# Substitutions in a minibinder against a HAD hydrolase

The target is a family IIA HAD hydrolase from Fusobacteriaceae.

Target sequence: MKDYKGYLFDIDGTIVLGDVLIPGAKEKIEELRKCGKKIGFYTNNSSKNPKSYIEKFTKLGIETELKEIITAGGVLADYLKNSCKDKKIFMVGTKDYKNYCKDLEIQIFDENDEFDFSEIDIVVVTLDSELNYKKLEIACKLLHRNVEYLAANEDLVYPVEDGVFLPDCKAICNIIELCTKKIPKYFGKPKKAMLDYALRNLNLLKDEVVIVGDRLYTDIASGYINGCDTILVLTGEAKRDSKSVYNPTYILDSIADI

Starting binder sequence: QRIRLEDFYTDDNEDLVYGNVPVSARLLEALLAGAAGNFDLSDFDTSGFSPAEQAFFDAFKEAAAEGDKELQQAFEQFLRDFIARARQ

Co-folded model of the target and the binder:
Amino acid sequence: MKDYKGYLFDIDGTIVLGDVLIPGAKEKIEELRKCGKKIGFYTNNSSKNPKSYIEKFTKLGIETELKEIITAGGVLADYLKNSCKDKKIFMVGTKDYKNYCKDLEIQIFDENDEFDFSEIDIVVVTLDSELNYKKLEIACKLLHRNVEYLAANEDLVYPVEDGVFLPDCKAICNIIELCTKKIPKYFGKPKKAMLDYALRNLNLLKDEVVIVGDRLYTDIASGYINGCDTILVLTGEAKRDSKSVYNPTYILDSIADI
Amino acid sequence: QRIRLEDFYTDDNEDLVYGNVPVSARLLEALLAGAAGNFDLSDFDTSGFSPAEQAFFDAFKEAAAEGDKELQQAFEQFLRDFIARARQ
């Protein structure tokens, strides 16, 4: 295996299953840090303030810092801050994520604000577990005005306990598409912007890192499309005999085998 | 609706788009397989496609089934060039 300077780990199916560490995951992360390797936690979540992952990892006994938390919500917020300066944004999102954006001085409006619809430049959709009809109504009305339309991640659903799936960001965007025929620009895995954001946060070059994950259409596709090496782990969704155009660079049984 | 190569472009984030439809990893897989002529798209899982994605996929599937080898070769070359540029 090539000697990488940095590792971009997906969280679910790679480091944890639910709230439980995958055997050897903590020890492997500690080993890599002791060897001077850089670590990024590389997830498509767009409903949480990235700081909430510091608390999650602390409970699991994994030391981390904010720059190592690479989320689809994080890359979208970075884009809004740096490429959409002074733009007025209507956001469909959780309070936690909206507060994160406000702390970055992004001008966010939501369903509880009073504003003239003509003042809004951009509609943004993220994973919103606090979604209601009023948010959808306002988003649809704004999008009939041909404003810019962005969304965090292209995931349709996410799993919870007992084999249940809940709607993710794309499912919300699909509802809006039925009403408006508008389709957003997406961020997150496997988009180039997500990888570029991770590389900037860690100060690494693309050929110095490997993406480690359990999903072909996000983790492995991110590397395949954008020319970054990948490790498929078999502790989550994909199986060793899974077939796809998106071929990993390496296949390992677990993160512990890196 | 007939698929046209000139309707493909890359956006400001260097992501592939067809008309106004972003090309997802799932959709890109279908394009790569269909362009190579080695894949039966009739069993491809399109659950979760948006209305626009489904319309594009259906048009692509119909074009692939027609067996136009010149069009398939042009699509294959276009997609190879896109991947090569994305990896730079």

All structures and binding effects described here are inferred by computation rather than observed.

1. The first candidate is E29Q. The binder's Glu29, in helix 1, lies against target Tyr217, Val245 and Tyr246 and hydrogen-bonds to these and to Ser244. E29Q is expected to lower affinity sharply, and no reliable bound structure emerges. Glutamine is similar in size, so the site probably depends on the carboxylate's charge or its ability to accept hydrogen bonds. The starting sequence remains the working design.

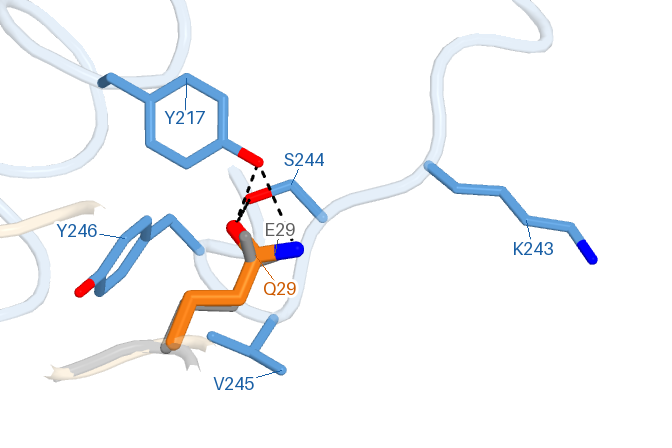
E29Q beside target Tyr217, Ser244, Val245 and Tyr246, with the old side chain gray, the new one orange and target residues blue. These views use one predicted model apiece and draw its polar contacts as dashes; the description keeps to bonds found in a majority of the models.

2. A33I changes a helix 1 alanine that has no stable target contact. Once it is made, the binder is predicted to bind more tightly. Ile33 rests against target Val245, while binder Leu32 loses that contact. The branched hydrocarbon may cover the valine more effectively. A33I joins the working design.

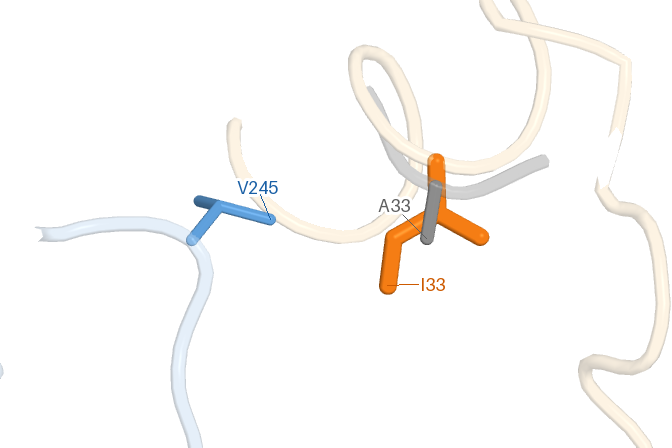
A33I beside target Val245.

3. Q72M replaces a helix 3 glutamine with no lasting hold on the target. In a word, the prediction is better. Met72 makes no steady contact either. Elsewhere, binder Val23 gains a backbone hydrogen bond to target Lys191, while binder Glu29 and Ser50 lose their bonds to target Ser244 and Glu177, respectively. These shifts do not clearly explain the gain. Q72M is carried forward.

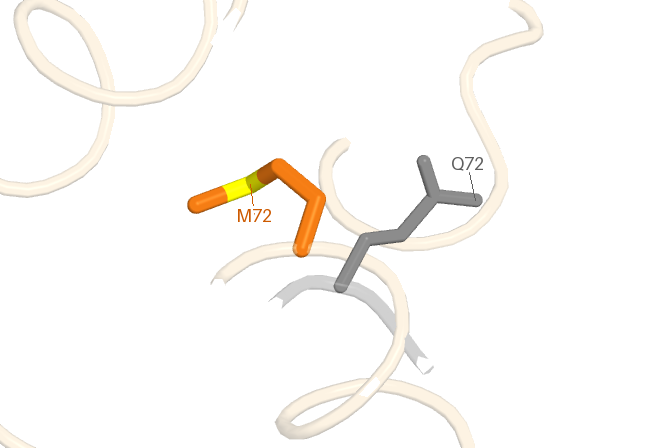
Q72M, with no target residue near enough to draw.

4. E53D shortens Glu53 in helix 2, which forms a salt bridge with target Lys170 and lies near the like-charged Glu154. It would seem that E53D leaves predicted affinity far lower. Asp53 keeps the bridge, but binder Asp12 loses its bonds to target Tyr79 and Lys185, and binder Val23 its bond to Lys191. Reaching the lysine with a shorter side chain may pull the binder out of position. Glu53 stays.

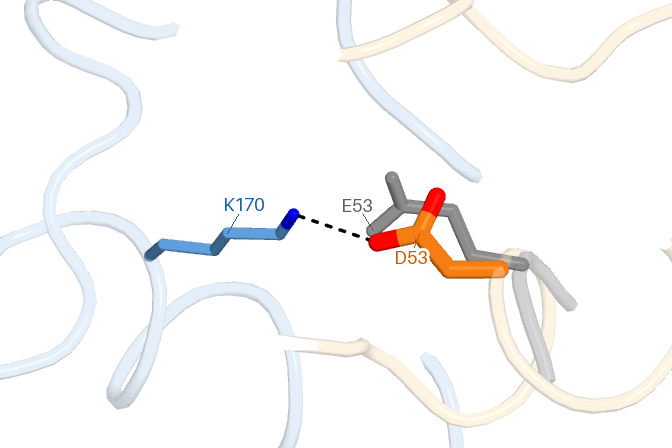
E53D beside target Lys170.

5. A52S adds a hydroxyl to Ala52 in helix 2, which touches target Ile183 and hydrogen-bonds through its backbone to target Glu177. Probably, A52S leaves the modelled binder binding about as tightly. Serine keeps both contacts and adds a side-chain bond to Glu177, which may only repay the cost of shedding water. The working design is unchanged.

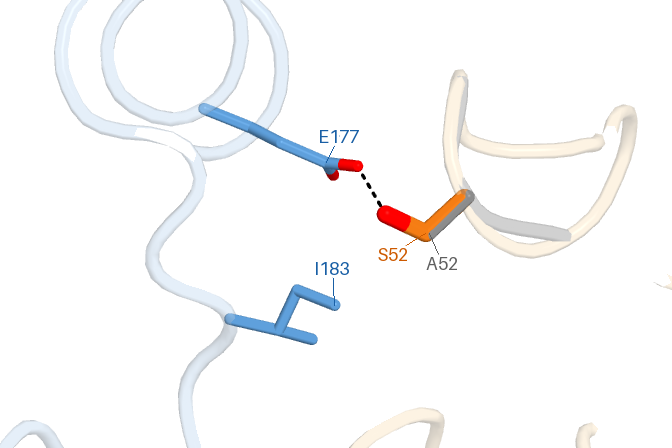
A52S beside target Glu177 and Ile183.

6. E29F puts an aromatic ring in place of binder Glu29, which hydrogen-bonds to target Tyr217 and the backbone of Val245. With this substitution, the binder is predicted to bind far more loosely, and its placement becomes uncertain. Phenylalanine's side chain cannot make those bonds, which again suggests a need for the carboxylate. Glu29 is retained.

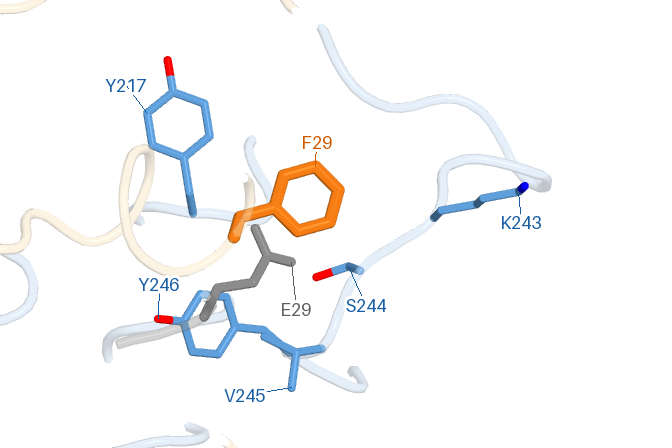
E29F beside target Tyr217, Ser244, Val245 and Tyr246.

7. This candidate combines N20M, S24A and E29Q. In a binder loop, Asn20 grazes target Lys181 and Ile183, and Ser24 grazes Glu154; binder Glu29 holds the site around target Tyr217. In short, the computed result is much worse. No dependable complex is found, and the candidate is dropped. E29Q alone had this effect earlier, so little can be learned about the loop substitutions.

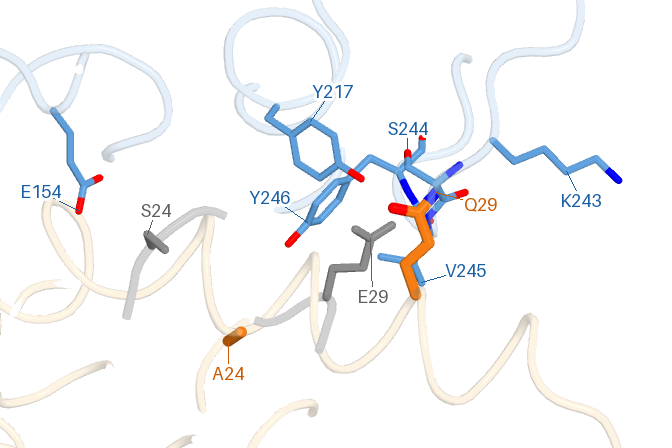
E29Q and S24A laid onto the working design's pose, near target Glu154, Tyr217, Val245 and Tyr246.

8. A25Q enlarges Ala25 in helix 1, which nestles against target Tyr217 and Tyr246, its backbone hydrogen-bonding to the latter. The substitution appears to leave computed affinity much lower. Yet Gln25 keeps these contacts, reaches target Pro190 and Ala221, and bonds to the Tyr217 backbone. Its bulk may displace its neighbors, since binder Val23 loses its bond to target Lys191. Added contacts need not mean a better fit, and Ala25 stays.

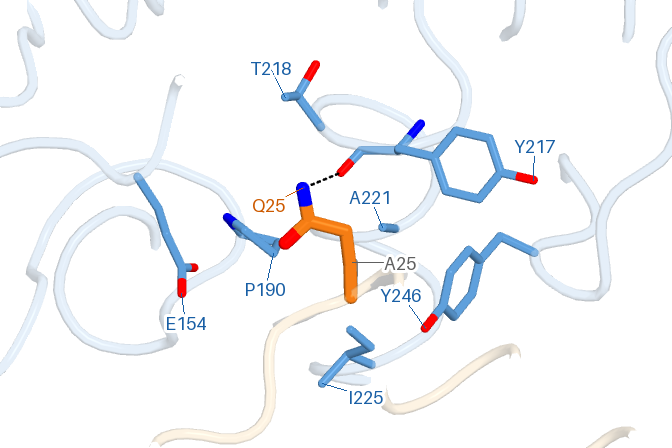
A25Q among target Pro190, Tyr217, Ala221 and Tyr246.

9. R26W, A52N and A86R alter one residue in each binder helix. Arg26 leans on target Tyr217, Ala52 meets target Glu177 and Ile183, and Ala86 brushes target Lys206 and Ile225 through Gly227. Together the substitutions are expected to lower affinity greatly, and they yield no trustworthy binding arrangement. All add bulk, so crowding is plausible, but none can be singled out. The set is discarded.

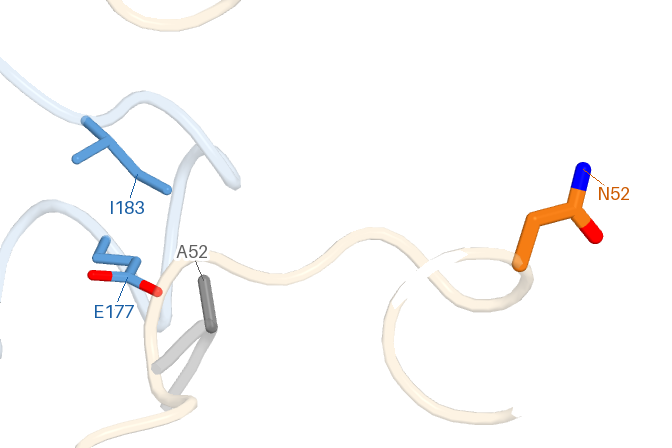
A52N laid onto the working design's pose, beside target Glu177 and Ile183.

10. V21Y, L28E and E53K come together. The binder's loop residue Val21 skims target Ile183, Leu28 in helix 1 contacts target Ile225, and Glu53 pairs with target Lys170. Once these substitutions are made, predicted binding is far looser, with no well-defined complex. Placing a charge against isoleucine and turning a salt bridge into a repulsion are both plausible causes, though neither is tested alone. None is kept.

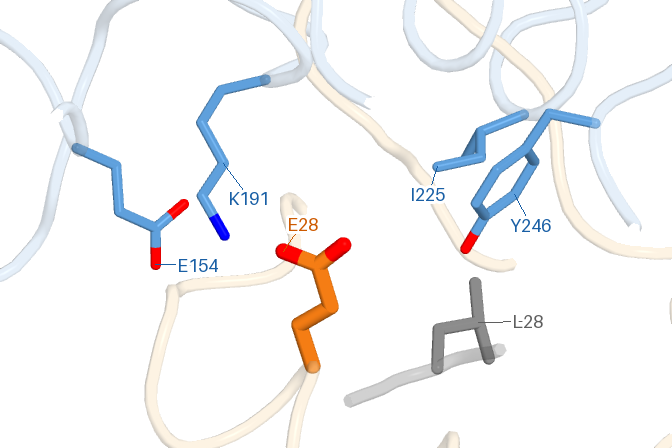
L28E laid onto the working design's pose, near target Glu154, Lys191, Ile225 and Tyr246.

11. The next candidate carries E14Y, A25M and G48E. Glu14 in strand 2 lies along target Lys192, Ala25 sits against target Tyr217 and Tyr246, and the backbone of loop residue Gly48 bonds to target Lys170. Summed up in a word, the prediction is worse. Tyr14 and Glu48 preserve those contacts, and Glu48 adds target Leu156. Met25 trades Tyr217 for target Pro190, Ala221 and Ile225, while binder Asp12 loses its bonds. Bulk at position 25 may again contribute, but its effect is not isolated. The working design stands.

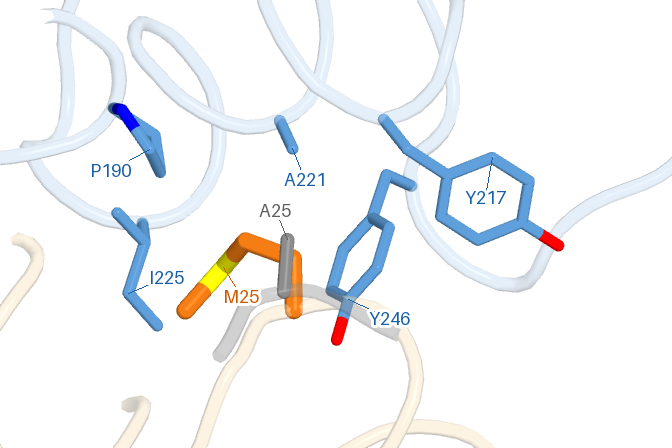
A25M among target Pro190, Tyr217, Ala221, Ile225 and Tyr246.

12. S42D, A52S and F56V are combined. Binder Ser42, in a loop, and Phe56, in helix 2, lack stable target contacts, whereas Ala52 meets target Glu177 and Ile183. It would seem that this set leaves predicted affinity higher. Ser52 again adds a bond to Glu177, while Asp42 and Val56 make no steady contact. In helix 3, Ile83 and Ala86 settle against target Tyr224 and Asn226, respectively, although binder Ile33 leaves target Val245. Since A52S alone was neutral, the gain presumably involves one or both of its companions, acting indirectly. All three enter the working design.

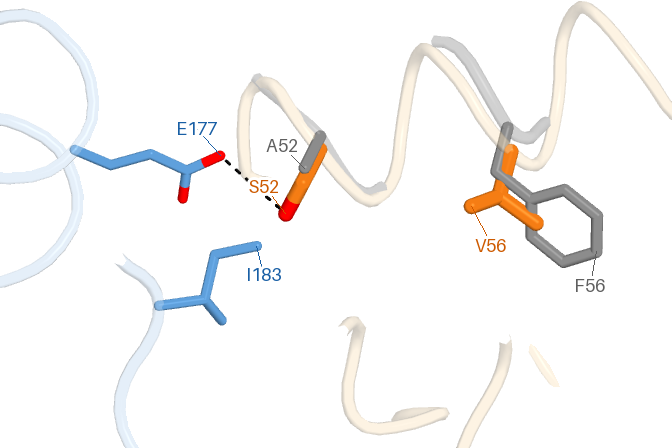
A52S and F56V, with target Glu177 and Ile183.

13. P51L replaces Pro51 at the start of helix 2, where it touches target Glu177 and Leu178. Most likely, the modelled binder holds the target about as tightly. Leu51 keeps only the Leu178 contact, and binder Arg85 gains a bond to the backbone of target Ile225. The proline ring seems dispensable, but the substitution is not adopted.

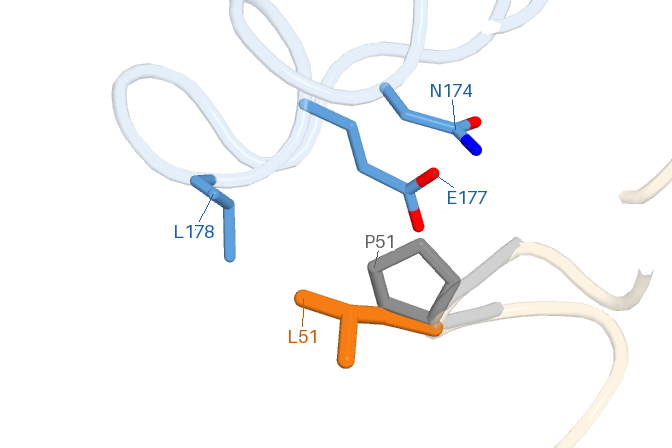
P51L beside target Asn174, Glu177 and Leu178.

14. Y9A removes the ring of Tyr9 in strand 1, which has no persistent target contact. The substitution is expected to leave affinity essentially intact. Ala9 also stays clear of the target, which probably explains the indifference. The working design keeps Tyr9.

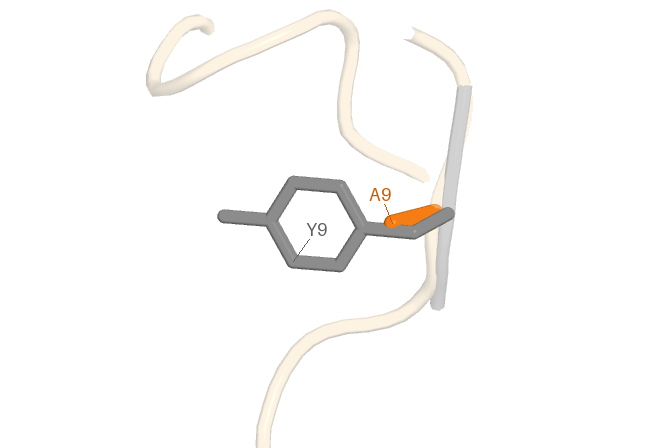
Y9A, with no target residue near enough to draw.

15. N13G, E14D and D15N alter the binder where a loop enters strand 2. Asn13 touches target Lys185, Glu14 forms a salt bridge with target Lys192, and Asp15 contacts target Lys191 and bonds to the Lys192 backbone. With these substitutions, the binder is predicted to bind more loosely. Asp14 still touches Lys192 but loses the bridge, and Gly13 and Asn15 make only glancing contact. This lysine-rich patch seems to reward reach and negative charge, though the individual effects are unresolved. The candidate is set aside.

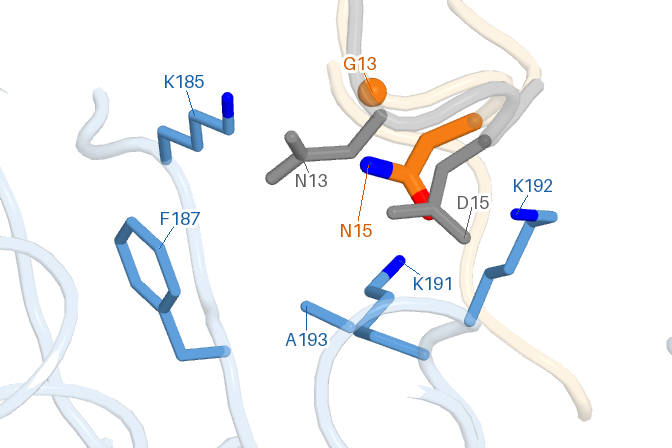
N13G and D15N near target Lys185, Phe187, Lys191 and Lys192.

The best design overall is candidate 12, which carries A33I, S42D, A52S, F56V and Q72M. It is predicted to bind far better than the starting design, and its interface is modelled with confidence.

Final sequence: QRIRLEDFYTDDNEDLVYGNVPVSARLLEALLIGAAGNFDLDDFDTSGFSPSEQAVFDAFKEAAAEGDKELMQAFEQFLRDFIARARQ

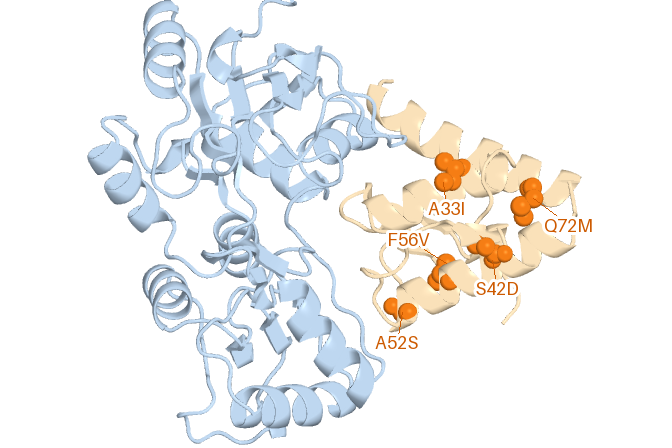
The final complex, with the target pale blue, the binder pale orange and side chains that differ from the start as orange spheres.

The predictions favor a binder whose helix 1 offers glutamate at position 29 to target Tyr217 and Val245, a small alanine at 25 to Tyr217 and Tyr246, and probably a hydrophobic residue at 28 to Ile225. In helix 2, they favor the full length of glutamate at 53 opposite target Lys170, while position 52 accepts alanine or serine and 51 accepts proline or leucine. Acidic residues at binder positions 12, 14 and 15 appear to suit target Lys185, Lys191 and Lys192, and nonpolar residues in helix 3 cover target Tyr224 through Asn226.

The predicted gains come from candidates that alter positions with no steady target contact and leave the main anchors in place. The changes to avoid are removing the carboxylate at 29, enlarging 25 and shortening 53, and, less certainly, putting charge at 28 or trimming the acidic stretch that faces the target's lysines.